# Side-chain changes in a minibinder against an LTD domain

The target was the LTD domain of human lamin tail domain-containing protein 2.

Target sequence: HWSPELLQSPTGLKIVAVSCREKFVRIFNPSQESTADLSGMVLKQLVRGFPERLYRFPPGTLLAPRHHVTVWGEATRSAKKPLRASSSREPVPLLSIRGCATLLLSPKGEVLSEHRIPR

Starting minibinder sequence: MEIFELKVKGKTYKIKVEFLKDNGNNWQANIFDEEGDNFIYLIDAKVSQKERREYLRKFLEELEN

In silico complex, binder last:
């Protein structure tokens, strides 16, 4: 249990940024030499009170050493930042305290990296 | 697969767009910036090619802060 969290990823891939509000997830490949094959991996995003969101990387998706890939949940970003988009009609400031968990899963469903936004 | 470039605020992005069935029948754009980082952006399957390029330009304008 004494390992740094950065060393827990079996593939080395690490979720390094998540915005549940703006709906993006950023993944980093920390390897200095190895290209990561993301084919078939799944991003799973859980926000309390909302249906889970899934994205599967298509075959042939590669992430070069020391590079990032950022996945945007787009159709939902088609909103032009209208008042609705910035509304806290869920004001429950609770949105800032709601759990938001993002998982990177292997094609077989094994958790490769996890990112949580605590309260 | 459609491949093209967009120039936004002085930066050039190489864009590859393909149709995917696995994620709910979407166009997926892989947008590569000048450093080689990839931004994946999903676009509704019913959006026309002309509208897709406009959506991508607007997205990149917002991405540039």

All structures and binding changes described here came from computational modelling, and none was measured.

1. The first variant, L20I+Q28F, changed two binder residues that lay against target P58: L20 on strand 2, and Q28 on strand 3, which also touched and hydrogen-bonded to target Y55. Following these changes, the complex showed far weaker predicted binding than with the starting design, which remained the running best. No reliable binding mode emerged. Phenylalanine cannot make the glutamine's hydrogen bond, but the two changes could not be judged separately.

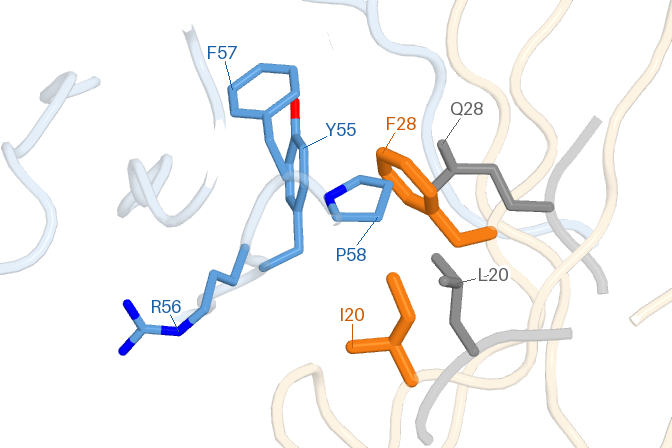
L20I+Q28F with target Y55, R56, F57 and P58; in close-ups, old side chains are gray, new ones orange and target residues blue. Each close-up shows one of several predicted models, with close polar atoms joined by dashes; only those that persist from model to model count as bonds in the text.

2. N38I changed a binder residue on strand 4 that paired its backbone with target H68 and T70 and rested against V69. The variant was predicted to lower affinity and was dropped. Isoleucine kept all those contacts, and the binder even gained hydrogen bonds to target E74 and R77, so the contacts did not explain the loss.

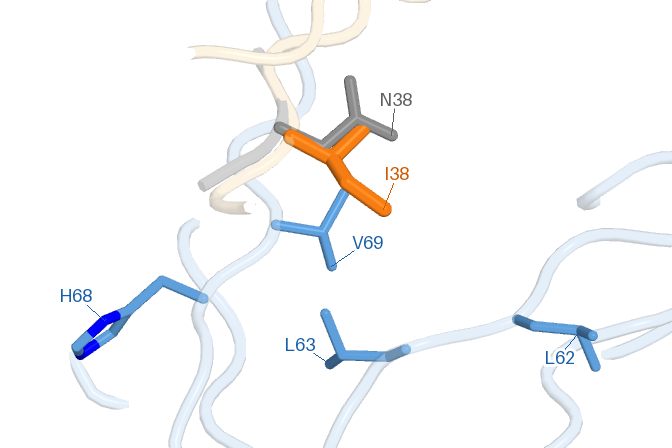
N38I with target L62, L63, H68 and V69.

3. L42R replaced a leucine further along binder strand 4 that leaned on target Y55. Modelled binding was far worse than that of the running best, and the binder could no longer be placed with confidence. The tyrosine ring probably needed a compact nonpolar neighbour, whereas arginine brought a long side chain with a charge that is costly to bury.

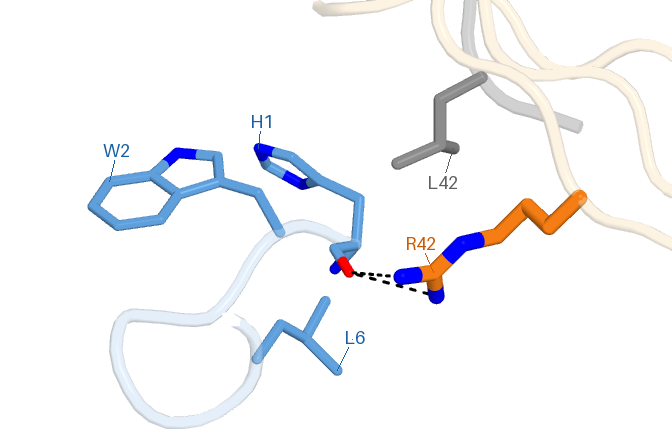
L42R with target H1, W2 and L6, the old binder superimposed on the new pose.

4. L42R+E62D combined the same replacement beside target Y55 with a shorter acid at binder E62, a helix 1 residue with no lasting target contact. The predicted grip on the target loosened greatly, again without a trustworthy pose. Since L42R had done this alone, it was the likely cause.

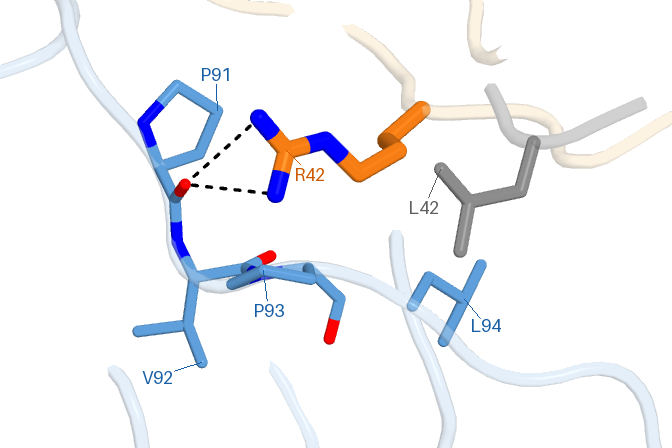
L42R with target P91, V92, P93 and L94, the old binder superimposed on the new pose.

5. Q28Y changed only the binder glutamine that hydrogen-bonded to target Y55 and touched P58. It was predicted to weaken binding severely, and no convincing complex formed. Tyrosine can form hydrogen bonds, but its hydroxyl sits at the end of a rigid ring and probably could not take the place of the glutamine amide.

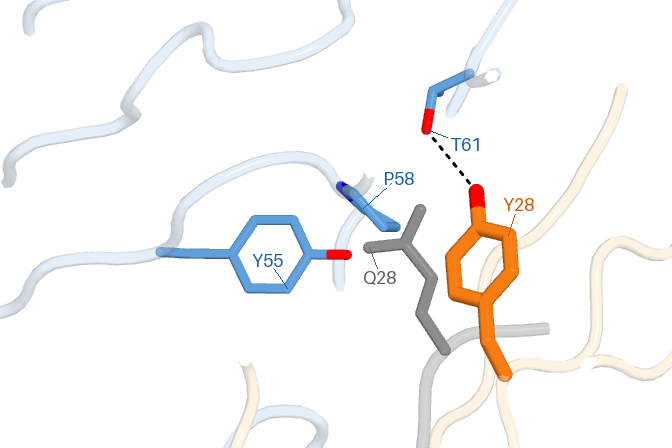
Q28Y with target Y55, P58 and T61.

6. N23D altered a binder loop residue that lay against target Y55 and R56 and hydrogen-bonded to the R56 backbone. Following this change, the modelled complex showed greatly impaired binding, and its geometry became uncertain. Aspartate is nearly the same shape as asparagine, which pointed to chemistry: a negative charge in place of a neutral hydrogen-bond donor may have been unwelcome against the target backbone.

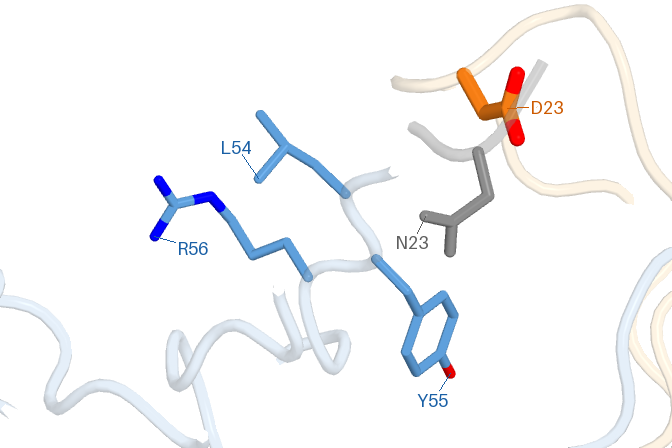
N23D with target L54, Y55 and R56.

7. L20M+D37S changed the binder leucine on target P58 and a strand 4 aspartate that touched target H68 and hydrogen-bonded to its backbone. The variant was computed to lower affinity sharply. It had no dependable pose to inspect. Serine may have been too short to keep the hydrogen bond, although the more flexible methionine could also have been responsible.

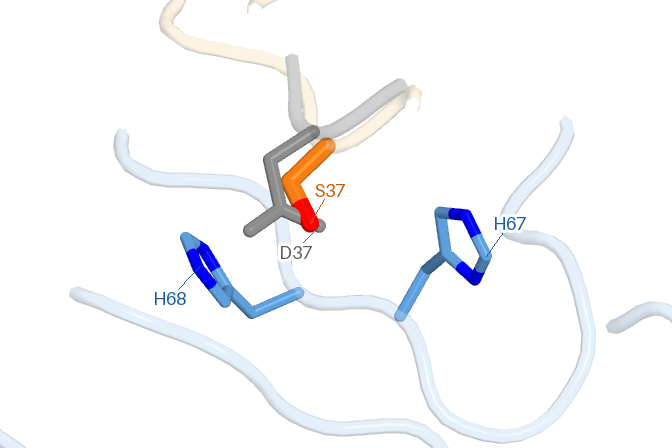
D37S with target H67 and H68.

8. E62D, now alone, shortened the binder helix glutamate that had no steady partner on the target. Predicted binding was on par with that of the running best, so the starting design stayed. Aspartate likewise made no lasting contact, and new contacts from the binder's own Y55 to target A75 and T76 brought no evident benefit. This supported L42R as the damaging change in variant 4.

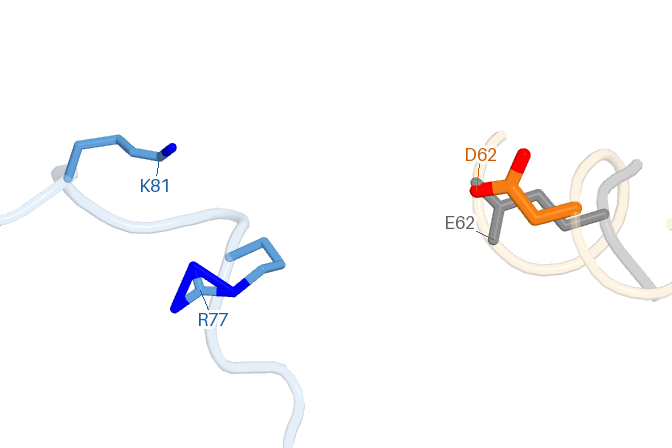
E62D with target R77 and K81.

9. E62Y put a large aromatic side chain at the same unengaged binder position. The modelled grip tightened, and this variant became the running best. Binder Y62 reached target W72, a strand residue that binder Y41 and F59 had already touched in the starting design. The added ring probably covered more of the tryptophan's broad surface, which neither acid had engaged.

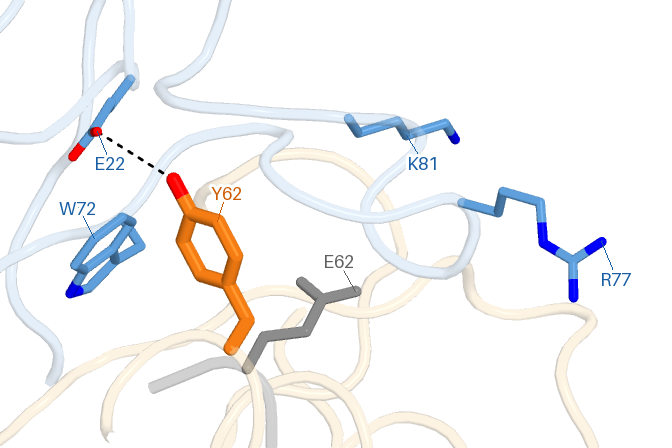
E62Y with target E22, W72, R77 and K81.

10. With E62Y carried forward, Q28V put a small branched residue in place of the binder glutamine beside target Y55 and P58. It was predicted to weaken binding drastically and left the binder without a well-defined position. Small and large replacements had now both fared badly, suggesting that the site depended on glutamine's reach and its hydrogen bond to target Y55.

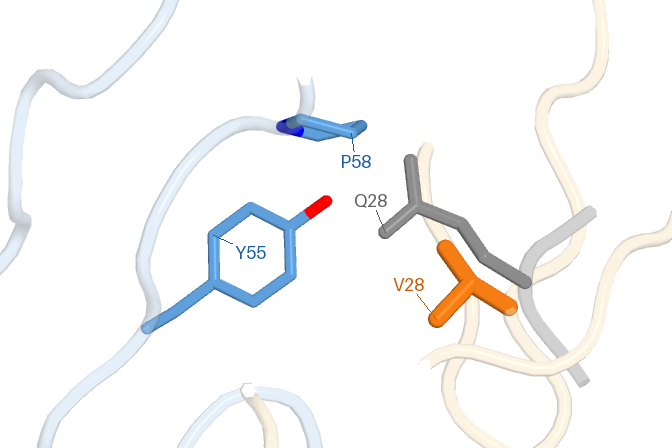
Q28V with target Y55 and P58.

11. D37S+N38M changed adjacent residues on binder strand 4, which together contacted target H68, V69 and T70. Following these changes, computed binding was greatly impaired. The binder shifted, and its L63 lost contact with target W72. Binder M38 kept the backbone pairing, but S37 only touched target H68, without the hydrogen bond. A new salt bridge from binder D22 to target R56 did not compensate. Both variants containing D37S had done poorly, which cast suspicion on it without isolating it.

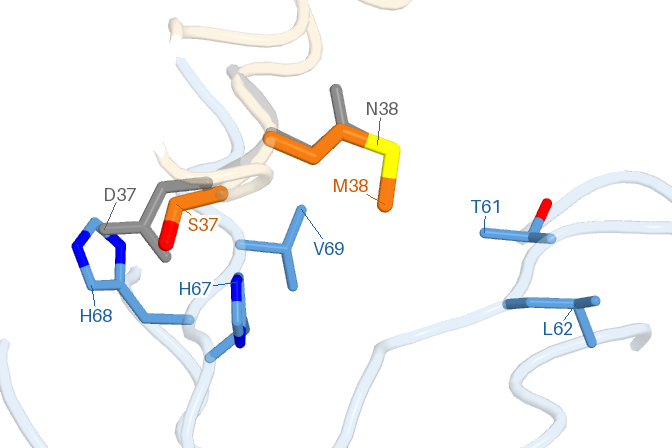
D37S+N38M with target T61, L62, H67, H68 and V69.

12. N23Y+F39H changed two separate parts of the binder. In the running best, N23 touched target Y55 and hydrogen-bonded to the R56 backbone, while F39 on strand 4 lay against target T70 and W72. The variant was predicted to enhance affinity and became the running best. In a shifted pose, binder Y23 gave up the hydrogen bond and spread across target R56, F57, P58 and P59, while binder H39 both touched and hydrogen-bonded to target W72. The broader loop packing, the new polar contact or both could have produced the gain.

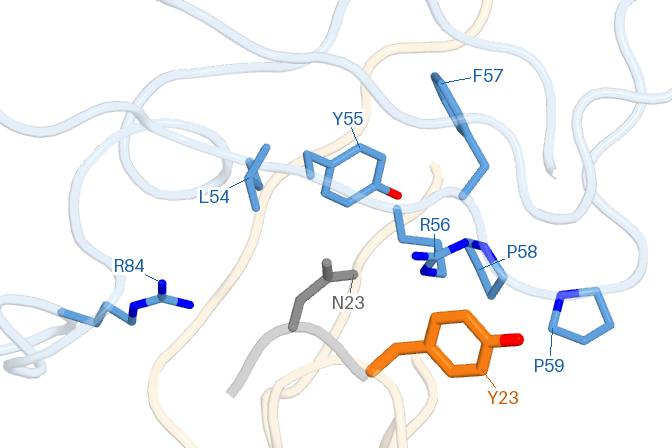
N23Y with target L54 through P59 and R84.

13. F19Y, made on the N23Y+F39H+E62Y design, added a hydroxyl to a binder strand 2 residue with no persistent target contact. Modelled binding was worse than that of the running best. The tyrosine did not engage the target either. Binder Y23 lost target F57 and P59, while binder Y41 and D44 picked up target A75 and A79, respectively. The effect was presumably indirect, and these mixed changes gave no clear cause.

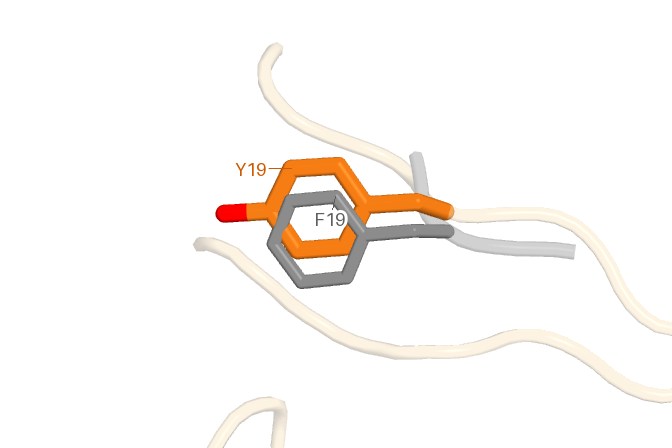
F19Y, with no target residue near enough to be drawn.

14. N26F replaced an asparagine on binder strand 3 that had no regular contact with the target. The predicted grip loosened, and the change was set aside. Binder F26 reached target A75, while binder Y23 left target F57, P58 and P59 for L54 and the Y55 backbone. Accommodating the rigid ring may have rearranged the neighbouring loop at a cost that the new contact did not repay.

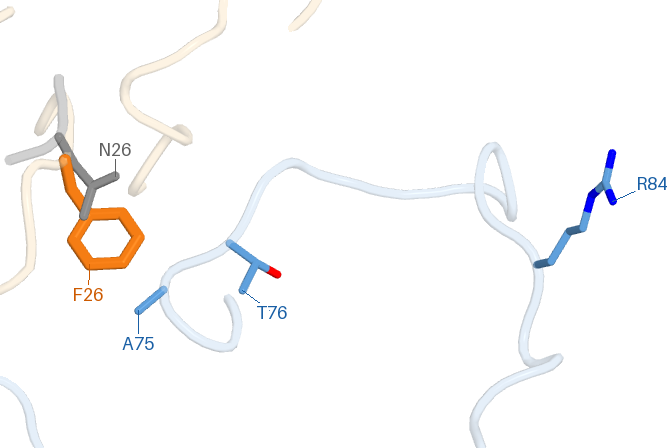
N26F with target A75, T76 and R84.

15. H39I replaced the binder histidine that rested on target W72 and hydrogen-bonded to it. It was predicted to weaken binding greatly, with no credible bound arrangement. Both phenylalanine and histidine had supported a defined complex, so a flat ring probably suited this position beside the tryptophan better than a branched aliphatic side chain.

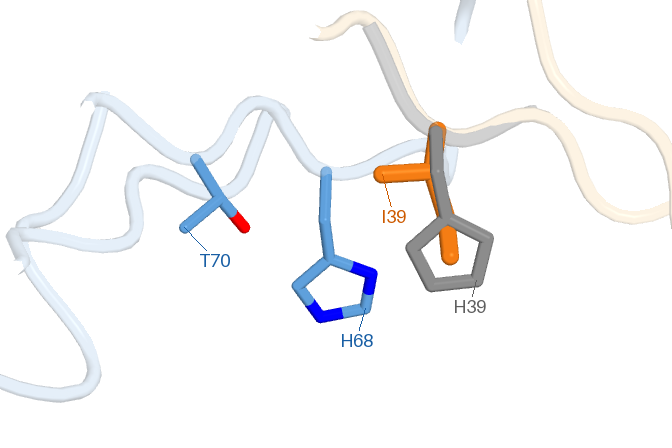
H39I with target H68 and T70, the old binder superimposed on the new pose.

16. N26R gave the binder's unengaged strand 3 position a long, positively charged side chain. Following this change, the complex showed slightly improved predicted binding, and the variant became the running best. The arginine only grazed target Y55 and E74. A weak attraction to the glutamate, from a side chain more flexible than phenylalanine, would fit the small gain, though such marginal contacts left the reason uncertain.

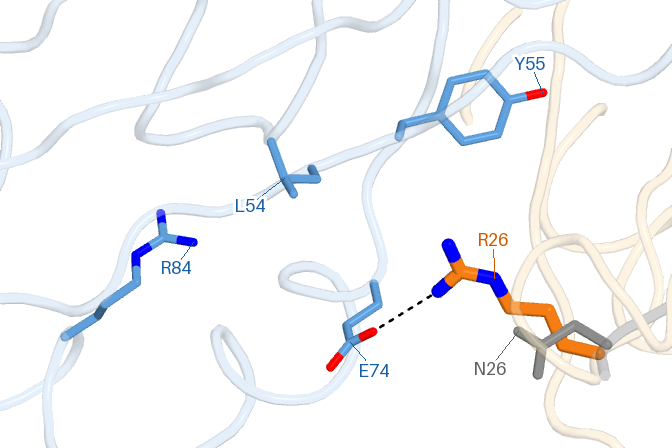
N26R with target L54, Y55, E74 and R84.

17. L20V shortened the binder leucine lying against target P58. The variant was computed to leave affinity about the same, and the running best kept its leucine. Valine still touched the proline. Binder E18 joined it there and binder D22 formed a salt bridge with target R56, while binder Y23 lost target F57, P58 and P59. These gains and losses may have roughly cancelled.

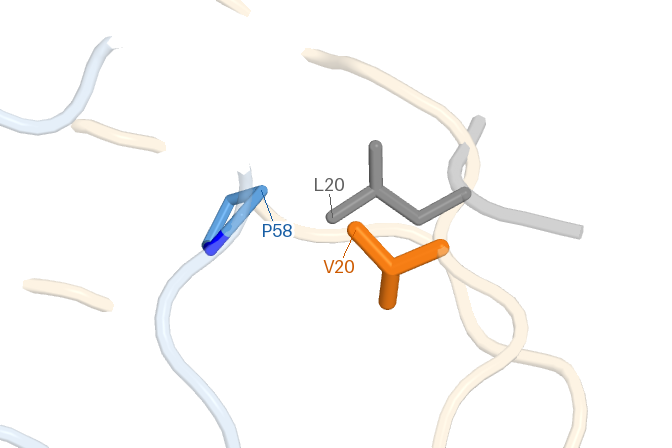
L20V with target P58.

The best design overall was variant 16, which carried N23Y+N26R+F39H+E62Y. Its predicted binding was far better than that of the starting design, and its interface was modelled with confidence.

Final sequence: MEIFELKVKGKTYKIKVEFLKDYGNRWQANIFDEEGDNHIYLIDAKVSQKERREYLRKFLEYLEN

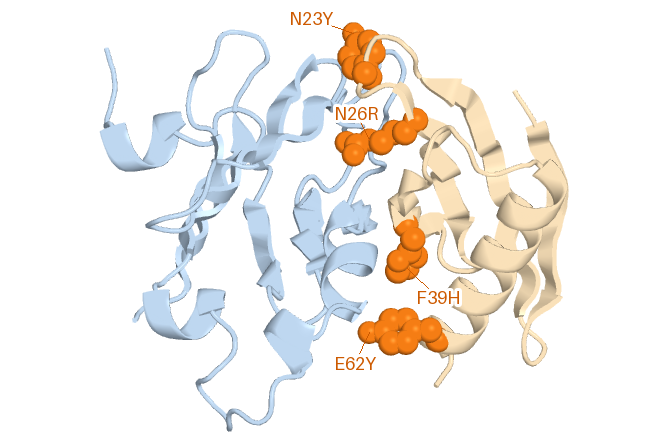
The whole final complex, with the target pale blue, the binder pale orange and the side chains changed by N23Y+N26R+F39H+E62Y as orange spheres.

Taken together, the predictions favored a binder that paired strand 4 with target H68, T70 and W72 through the backbones of N38 and I40, with the nonpolar I40 side chain against target F57, V69 and V71. Binder E35 and D37 extended the hydrogen bonding to target H67 and H68. Around target W72, the favored arrangement was rich in rings, with binder H39, F59 and Y62 joined by L63. Along target Y55 to P59, the predictions favored a hydrogen-bonding glutamine at binder position 28, leucine at 42, and leucine or valine at 20. Tyrosine at 23 was favored together with H39, and arginine at 26 added a little.

The predictions argued most strongly against replacing binder Q28, or placing arginine at 42, aspartate at 23 or isoleucine at 39. Serine at 37 was suspect, although it was seen only alongside other changes. Isoleucine at 38, phenylalanine at 26 and tyrosine at 19 carried smaller but clear predicted costs, even though each of those variants gained some new contacts.